Mutating an antibody Fv against a DUF7344 domain

The target is a DUF7344 domain-containing protein from Natrialbaceae.

Target sequence (residues unprefixed below): MTDDGDGRDGPDCSPSPDGDRQARIDELLAALADVRRRYVLYYLRNEHQASLTETARQVAAWDCDRSPSAVRDETLEGVEIELYHVHLPMLEEADVLEYDERSEQLVFRDPPSLVECCLDQCLDGDLEE

Starting Fv (heavy chain H:, light chain L:, each numbered sequentially): VH: QVQLKQSDAELVKPGASVKISCKASGYTFTIYNIHWVKQKPEQGLDWIGYIEPMYGYTKYNEKFKDKVTLTADKSSSTASMHLNSLTSEDSAVYFCKRIYRPFQYWGQGTTLTVSS VL: DILMTQSHKFMSTSVGDRVSITCKASQDVRYFLAWYQQKPGRSPKVLIYSATKRTTGVPDRFTGSGSGTDFTLTISNVQSEDLTDYFCQQTLSYPRTFGVGTKLELK

Predicted structure:
């Protein structure tokens, strides 16, 4: 009797060539699974390029539903820190933007159609009323 | 499908004010910035500023801040540029545009002529 | 403000030739540079962004090169429809600034 309770999961499988494509999809969807990351991408799609501070201000403005000019300095700083340490690394890893540290500029990279489609579908739920 | 339709050419006298409009269609007007550009014959292009229509936030080139006021009307999906105290130096073609990477969508241009 | 200089206001060429249009920035703009084409009576059209990247639909005879302060738009195998105006624009900082343009004419 083979021991059904010994904890083995079944046949050992090597990754297929399709695993790289599926891992890429998972990476892109993970990058989009946060509202502030989607806000960054909406803004950069709109402006192509913006400073980290300009981007953080717009993200904070959308998050608080108020004009960028009304965003308090404390809120702006908190969003900027979160973008720099949490969100930008994920977005750069997914190759949907580039952060140029010397100039402090974020640059939108031509994303795959999956990302464009998802952003278009999420937009109304994220930013319309 | 995205379209920016600008108002017709204007002929105005020095000292007057004018409004140039830019009506947007084919996309969600409120979340995309509308940029404005001035083009004088043989002098190239000047970036004037932009408006973010959702909240009415504006950014101006310092060169134009006392000349130009940008507004947006969400209900009509129309951005407008107001120019005051017109002089012959304001005679130019004015464009509105919207960026959607890698493309830019431009209005057709509005010719403003300031003549006595 | 970052000054963008196109030293040649006019350049003459023939159909089938190779021509290079230059643009200089008054300070380092890295790769934050765009090239525009404008035909008479029309609005400008972006050809190149990020110094070297063609927008969708732009023929591959248009090539952008350079970084920092010195940039070049090269048109290989010039076509008759290419005989029009070209502008550079820096996109690093506000205000965004343009060169005064180079008109490409038939020799």
């Amino acid at each position: 009797m083979t021991d059904d309770g010994d904890g083995r999961d079944g046949p050992d499988c090597s990754p297929s060539p399709d695993g790289d494509r599926q891992a890429r999809i998972d990476e892109l969807l993970a990058a989009l699974a946060d509202v502030r990351r989607r806000y960054v991408l909406y803004y950069l799609r709109n402006e192509h390029q913006a400073s980290l501070t300009e981007t953080a201000r717009q993200v904070a403005a959308w998050d608080c539903d108020r004009s960028p000019s009304a965003v308090r300095d404390e809120t702006l700083e908190g969003v900027e820190i979160e973008l720099y340490h949490v969100h930008l690394p994920m977005l750069e890893e997914a190759d949907v933007l580039e952060y140029d540290e010397r100039s402090e500029q974020l640059v939108f990279r031509d994303p795959p159609s999956l990302v464009e489609c998802c952003l278009d579908q999420c937009l109304d739920g994220d930013l319309e009323e | 499908q995205v379209q920016l339709k600008q108002s017709d050419a204007e002929l105005v006298k020095p000292g007057a004010s004018v409004k140039i409009s830019c009506k947007a269609s084919g996309y969600t007007f409120t979340i995309y910035n509308i940029h404005w550009v001035k083009q004088k014959p043989e002098q190239g292009l000047d970036w004037i500023g932009y408006i973010e229509p959702m909240y009415g936030y504006t950014k101006y080139n310092e060169k134009f801040k006392d000349k130009v006021t940008l507004t947006a009307d969400k209900s009509s999906s129309t951005a407008s540029m107001h120019l005051n105290s017109l002089t012959s130096e304001d005679s130019a073609v004015y464009f509105c545009k919207r960026i959607y990477r890698p493309f830019q969508y431009w209005g057709q241009g509005t010719t403003l002529t300031v003549s006595s | 403000d970052i000054l963008m200089t196109q030293s040649h206001k006019f350049m003459s060429t023939s159909v089938g030739d190779r021509v290079s249009i230059t643009c200089k920035a008054s300070q380092d703009v890295r790769y934050f540079l765009a090239w525009y084409q404008q035909k008479p009576g029309r609005s400008p059209k972006v050809l190149i962004y990020s110094a070297t990247k063609r927008t969708t639909g732009v023929p591959d005879r248009f090539t952008g090169s350079g970084s920092g302060t010195d940039f070049t738009l090269t048109i290989s195998n010039v076509q008759s429809e290419d005989l029009t105006d070209y502008f550079c624009q820096q996109t690093l900082s506000y205000p965004r600034t343009f060169g005064v343009g180079t008109k490409l004419e038939l020799k």

All structures and binding outcomes here are computed predictions; none is measured in an assay.

1. H:Y50H changes a CDR-H2 tyrosine that only grazes Tyr43. Predicted binding comes out much weaker than for the running best, our starting design. The mutant cannot be placed reliably, and so faint a contact doesn't explain why.

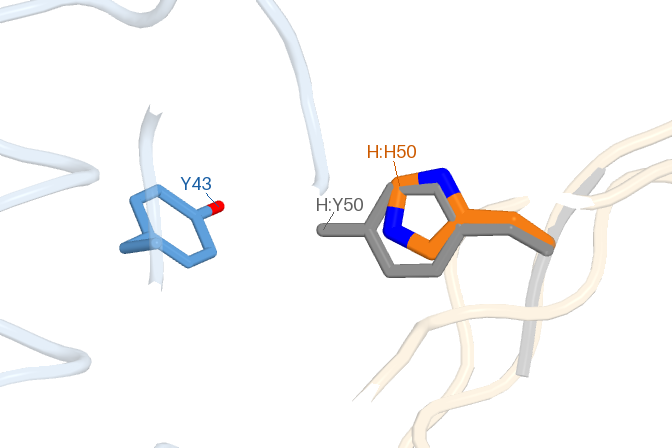
H:Y50H overlaid on the earlier pose near Tyr43, with the old side chain gray, the new one orange and target residues blue. Each close-up shows one of several predicted models, with close polar atoms joined by dashes; some don't hold up in repeat predictions, and the text doesn't count them.

2. H:H35F replaces a CDR-H1 histidine that hydrogen-bonds to Glu47. The modelled binder appears to bind much less tightly, with no dependable pose. Phenylalanine probably leaves the carboxylate facing a ring that cannot hydrogen-bond.

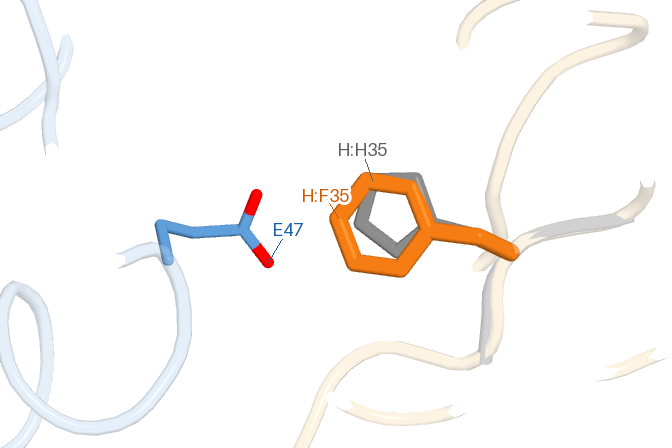
H:H35F overlaid on the earlier pose, beside Glu47.

3. H:N33F, H:M54K and L:A51G come together. H:Asn33 contacts Asn46 and Glu47 with hydrogen bonds to both, H:Met54 brushes Trp62 and Leu127, and L:Ala51 has no lasting contact. Predicted affinity improves, and all three are carried forward. H:Phe33 keeps the backbone bond to Asn46 and packs against it and Tyr43. H:Lys54 lies against Trp62, salt-bridges Asp65 and Glu129, and bonds to the Leu127 backbone; L:Gly51 stays clear. Lysine plausibly suits this acidic patch, but no mutation is tested alone.

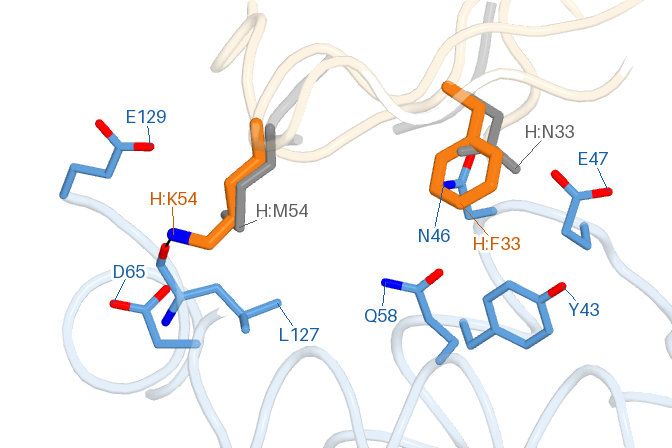
H:N33F and H:M54K with Tyr43, Asn46, Asp65, Leu127 and Glu129.

4. Next are H:I99R, L:R30Q and L:R96K. H:Ile99 rests against Asn46, L:Arg30 salt-bridges Asp100 while lying close to like-charged Arg102, and L:Arg96 bonds to the Gln49 backbone. The predicted grip is far looser than before, and the pose is uncertain. Arginine may crowd H:99, though either light-chain mutation could be responsible.

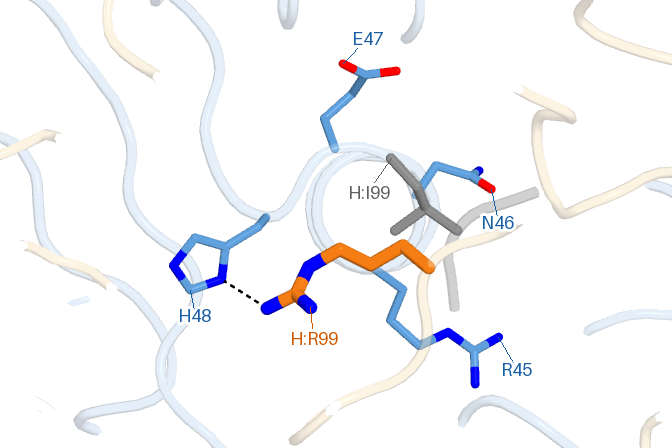
H:I99R with Arg45, Asn46, Glu47 and His48.

5. H:E52S and L:R30H replace the glutamate now hydrogen-bonded to Gln58 and Trp62, and the arginine paired with Asp100. Predicted binding comes out much weaker than for the running best, and no reliable arrangement emerges. Both shorter side chains may fall short of their partners.

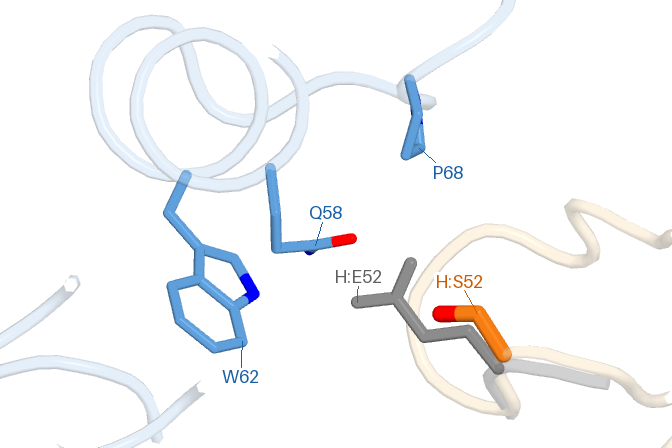
H:E52S overlaid on the earlier pose, with Gln58, Trp62 and Pro68.

6. H:Y55R is paired with L:R96S. H:Tyr55 lies against Trp62, Asp65, Arg66 and Ser67 and hydrogen-bonds to Asp65; L:Arg96 holds the Gln49 backbone. The modelled binder appears to bind far less tightly and cannot be positioned with confidence. Losing either the aromatic ring or the backbone bond could account for this.

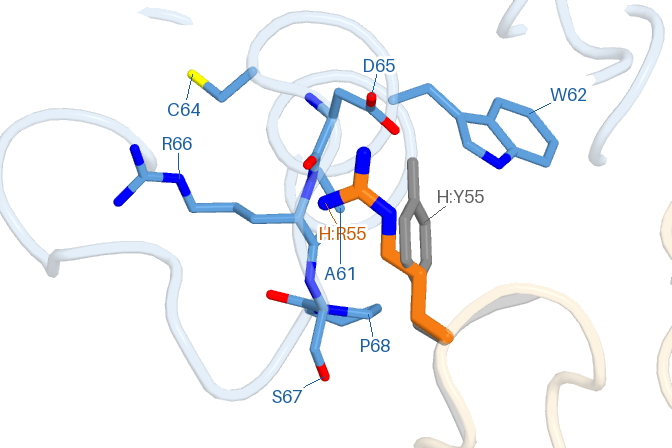
H:Y55R overlaid on the earlier pose, with Trp62, Asp65, Arg66 and Ser67.

7. H:Y55H, L:Y49W and L:Y94F replace three tyrosines, hydrogen-bonded to Asp65, Asp110 and Glu47 respectively. Predicted affinity declines sharply, leaving the pose unresolved. Each position stays aromatic but loses its hydroxyl, suggesting that at least one needs more than a ring.

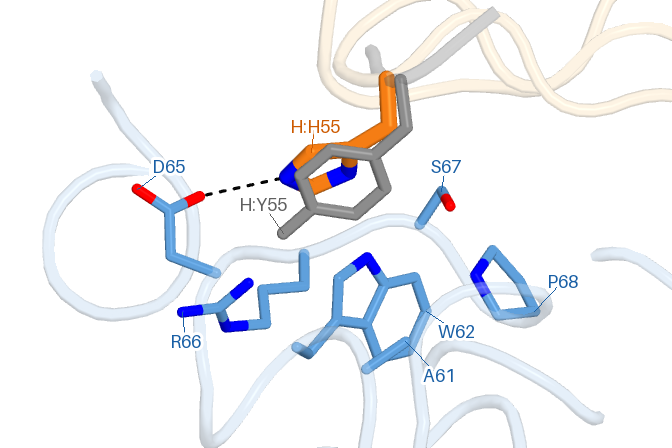
H:Y55H with Trp62, Asp65, Arg66 and Ser67.

8. H:F33D with L:R96S changes the ring against Tyr43 and Asn46 and the arginine bonded to the Gln49 backbone. The predicted grip is much looser, again without a trustworthy pose. Aspartate near Glu47 may be repelled, but L:R96S could be enough by itself.

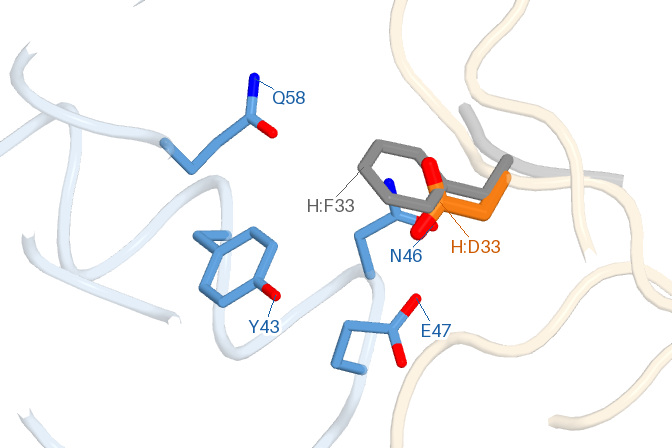
H:F33D overlaid on the earlier pose, with Tyr43, Asn46 and Glu47.

9. H:Y55F removes just the hydroxyl from the tyrosine that bonds to Asp65. Predicted binding comes out far weaker than for the running best, with no settled placement. This single mutation points to the hydroxyl as important, and fits the earlier results with arginine and histidine, which presumably cannot reproduce its geometry.

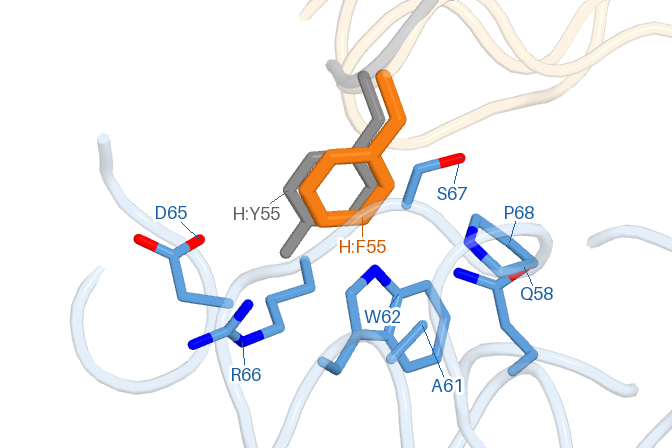
H:Y55F with Trp62, Asp65, Arg66 and Pro68.

10. L:Y94H changes the CDR-L3 tyrosine hydrogen-bonded to Glu47. The modelled binder appears to bind more tightly, making this the running best. L:His94 keeps the bond and also nestles against Glu47, perhaps because a compact polar ring fits better. Elsewhere, H:Ile31 gains contact with Asp124, while hydrogen bonds to Phe108 and Asp110 disappear.

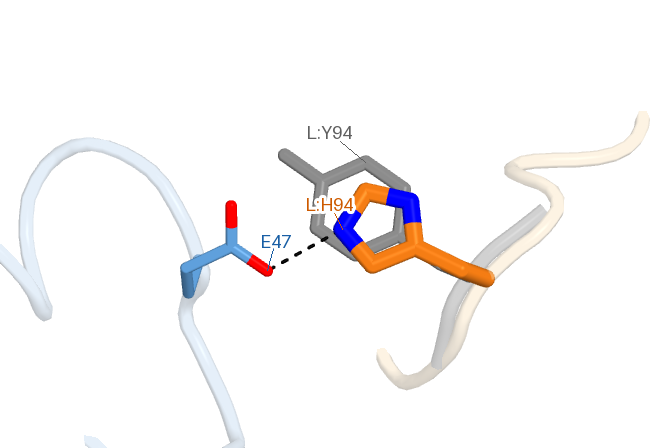
L:Y94H beside Glu47, with the old binder overlaid on the new pose.

11. H:I99S replaces a CDR-H3 isoleucine that now only skims Arg45 and Asn46. Predicted affinity improves, and the mutation is kept. H:Ser99 hydrogen-bonds to Asn46. A small polar side chain seems to suit this spot better than a hydrophobic one, and possibly better than the long arginine tried earlier.

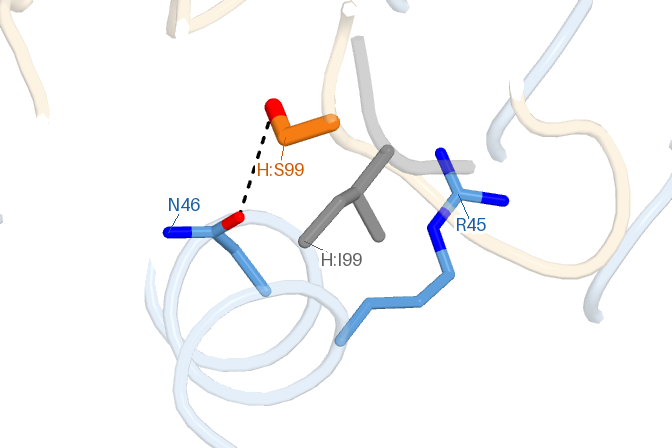
H:I99S with Arg45 and Asn46.

12. H:T28R changes a CDR-H1 threonine resting against Glu128. The predicted grip is looser than before. H:Arg28 merely brushes Glu128 and Glu129, forming no salt bridge. The acidic C-terminal tail may be too mobile to repay the lost packing.

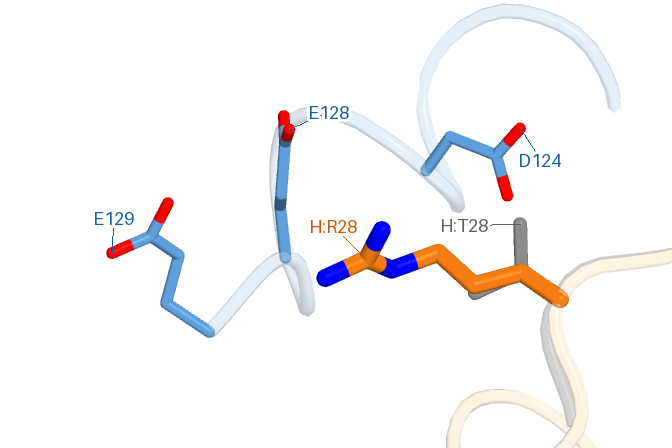
H:T28R with Asp124, Glu128 and Glu129.

13. H:Y50S and H:E52K accompany the reversion L:H94Y. H:Tyr50 and L:His94 now both pack against Glu47 and hydrogen-bond to it, while H:Glu52 bonds to Gln58 and Trp62. Predicted binding comes out much weaker than for the running best. L:Tyr94 retains both interactions, but H:Ser50 loses contact and H:Lys52 only grazes Tyr43 and Gln58. The lost heavy-chain bonds probably contribute, as may undoing the histidine.

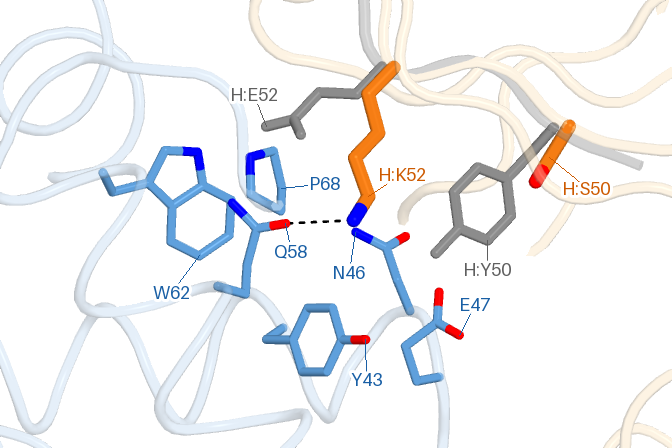
H:E52K and H:Y50S with Tyr43, Glu47, Gln58 and Trp62.

14. H:I31L and H:E52Q change the isoleucine against Leu123, Asp124 and Leu127, and the glutamate bonded to Gln58 and Trp62. The modelled binder appears to bind more tightly, so both are carried forward. H:Leu31 keeps the same neighbours, and H:Gln52 bonds only to Gln58. The contacts don't explain the gain; leucine may fit better, or shedding a negative charge may help against this acidic target.

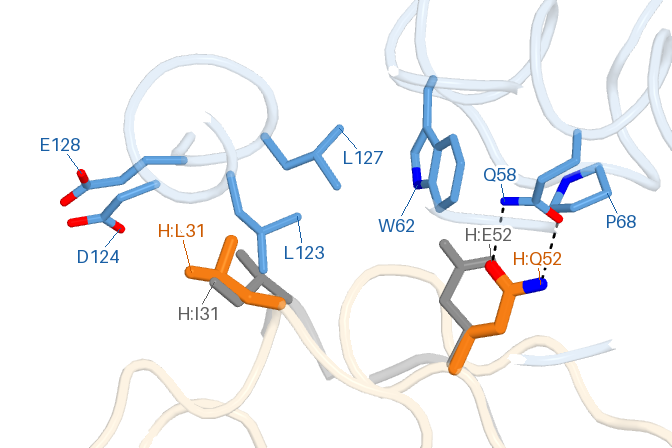
H:I31L and H:E52Q with Gln58, Trp62, Leu123, Asp124 and Leu127.

15. H:L31F, H:Y50S and L:Y49Q alter the leucine against Leu123, Asp124 and Leu127, the tyrosine on Glu47, and a framework tyrosine now without lasting contact. Predicted affinity declines. H:Phe31 keeps those three neighbours and L:Gln49 meets His48, but H:Ser50 again loses Glu47. Hydrogen bonds to Asn46, Phe108 and Asp110 also go. Losing H:Tyr50 is a likely contributor, given the histidine result, though it isn't isolated here.

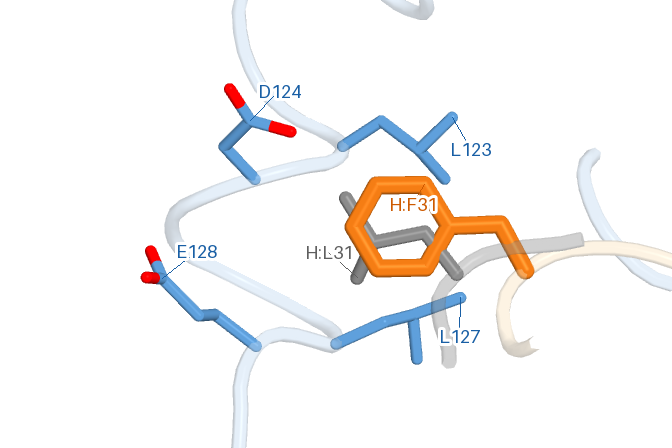
H:L31F with Leu123, Asp124 and Leu127.

16. L:R30Y replaces the CDR-L1 arginine that now salt-bridges Glu98 and lies against Val107. The predicted grip is looser than before. L:Tyr30 settles against Arg102 and Ser103, the pose shifts, and H:Tyr50 lets go of Glu47. The positive charge may help anchor this edge, consistent with the glutamine and histidine mutants.

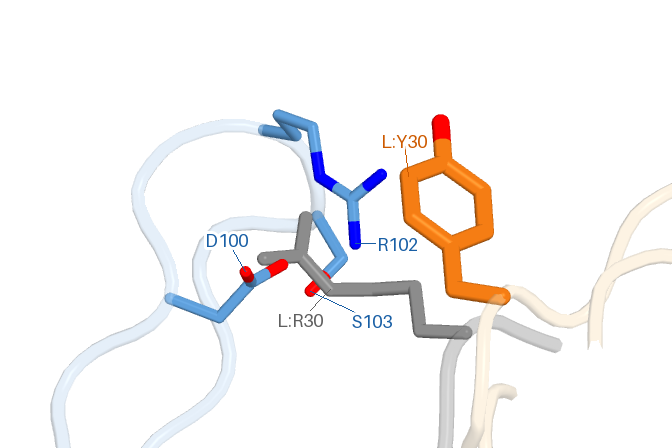
L:R30Y with Asp100, Arg102 and Ser103, with the old binder overlaid on the new pose.

17. H:Y55P is combined with H:K59R. H:Tyr55 packs along Trp62 and Asp65 through Pro68, bonding to Asp65 and the Ala61 backbone; H:Lys59 salt-bridges Glu47. Predicted binding comes out far weaker than for the running best. H:Arg59 pairs with both Glu47 and Glu54, but H:Pro55 retains only Arg66 and Ser67. The extra salt bridge probably cannot make up for the tyrosine.

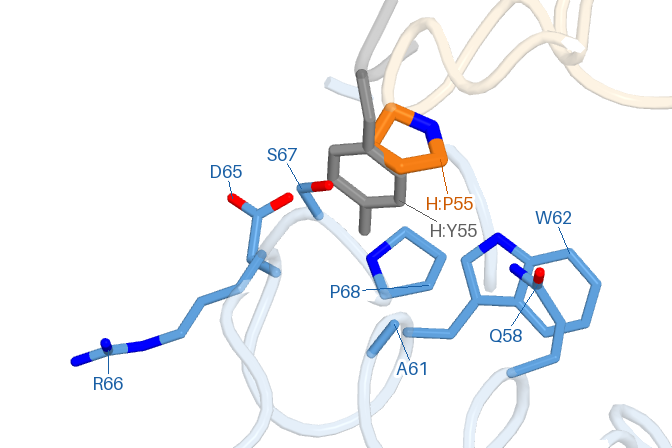
H:Y55P with Ala61, Trp62, Asp65, Arg66, Ser67 and Pro68.

The best design overall is mutant 14, carrying H:I31L, H:N33F, H:E52Q, H:M54K, H:I99S, L:A51G and L:Y94H. It is predicted to bind far better than the start, with a confidently modelled interface.

Final sequence: VH: QVQLKQSDAELVKPGASVKISCKASGYTFTLYFIHWVKQKPEQGLDWIGYIQPKYGYTKYNEKFKDKVTLTADKSSSTASMHLNSLTSEDSAVYFCKRSYRPFQYWGQGTTLTVSS VL: DILMTQSHKFMSTSVGDRVSITCKASQDVRYFLAWYQQKPGRSPKVLIYSGTKRTTGVPDRFTGSGSGTDFTLTISNVQSEDLTDYFCQQTLSHPRTFGVGTKLELK

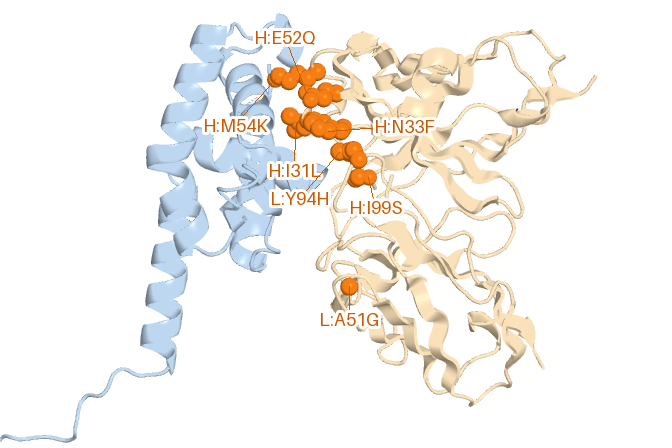
The final complex, target pale blue and binder pale orange, with side chains that differ from the start as orange spheres.

The predictions favor hydrogen-bond donors around Asn46 and Glu47: H:His35, H:Tyr50, L:His94 and L:Arg96, with H:Lys59 supplying a salt bridge. They also favor a small polar residue at H:99, although its bond to Asn46 is not evident in the final model. Against the Ala61 to Pro68 stretch, H:55 appears to need tyrosine, hydroxyl included.

Supported only by combined mutations are an aromatic H:33 against Asn46 and Trp62, an aliphatic H:31 against Leu123 and Leu127, glutamine at H:52 reaching Gln58, and lysine at H:54 beside Asp65. Arginine is preferred at L:30, facing Glu98, while the unvaried H:Arg101 pairs with Asp110 and Glu116.

The predictions argue against removing donors from this network, replacing H:Tyr50 or H:Tyr55, or adding positive charge merely because acidic residues are nearby, as at H:28.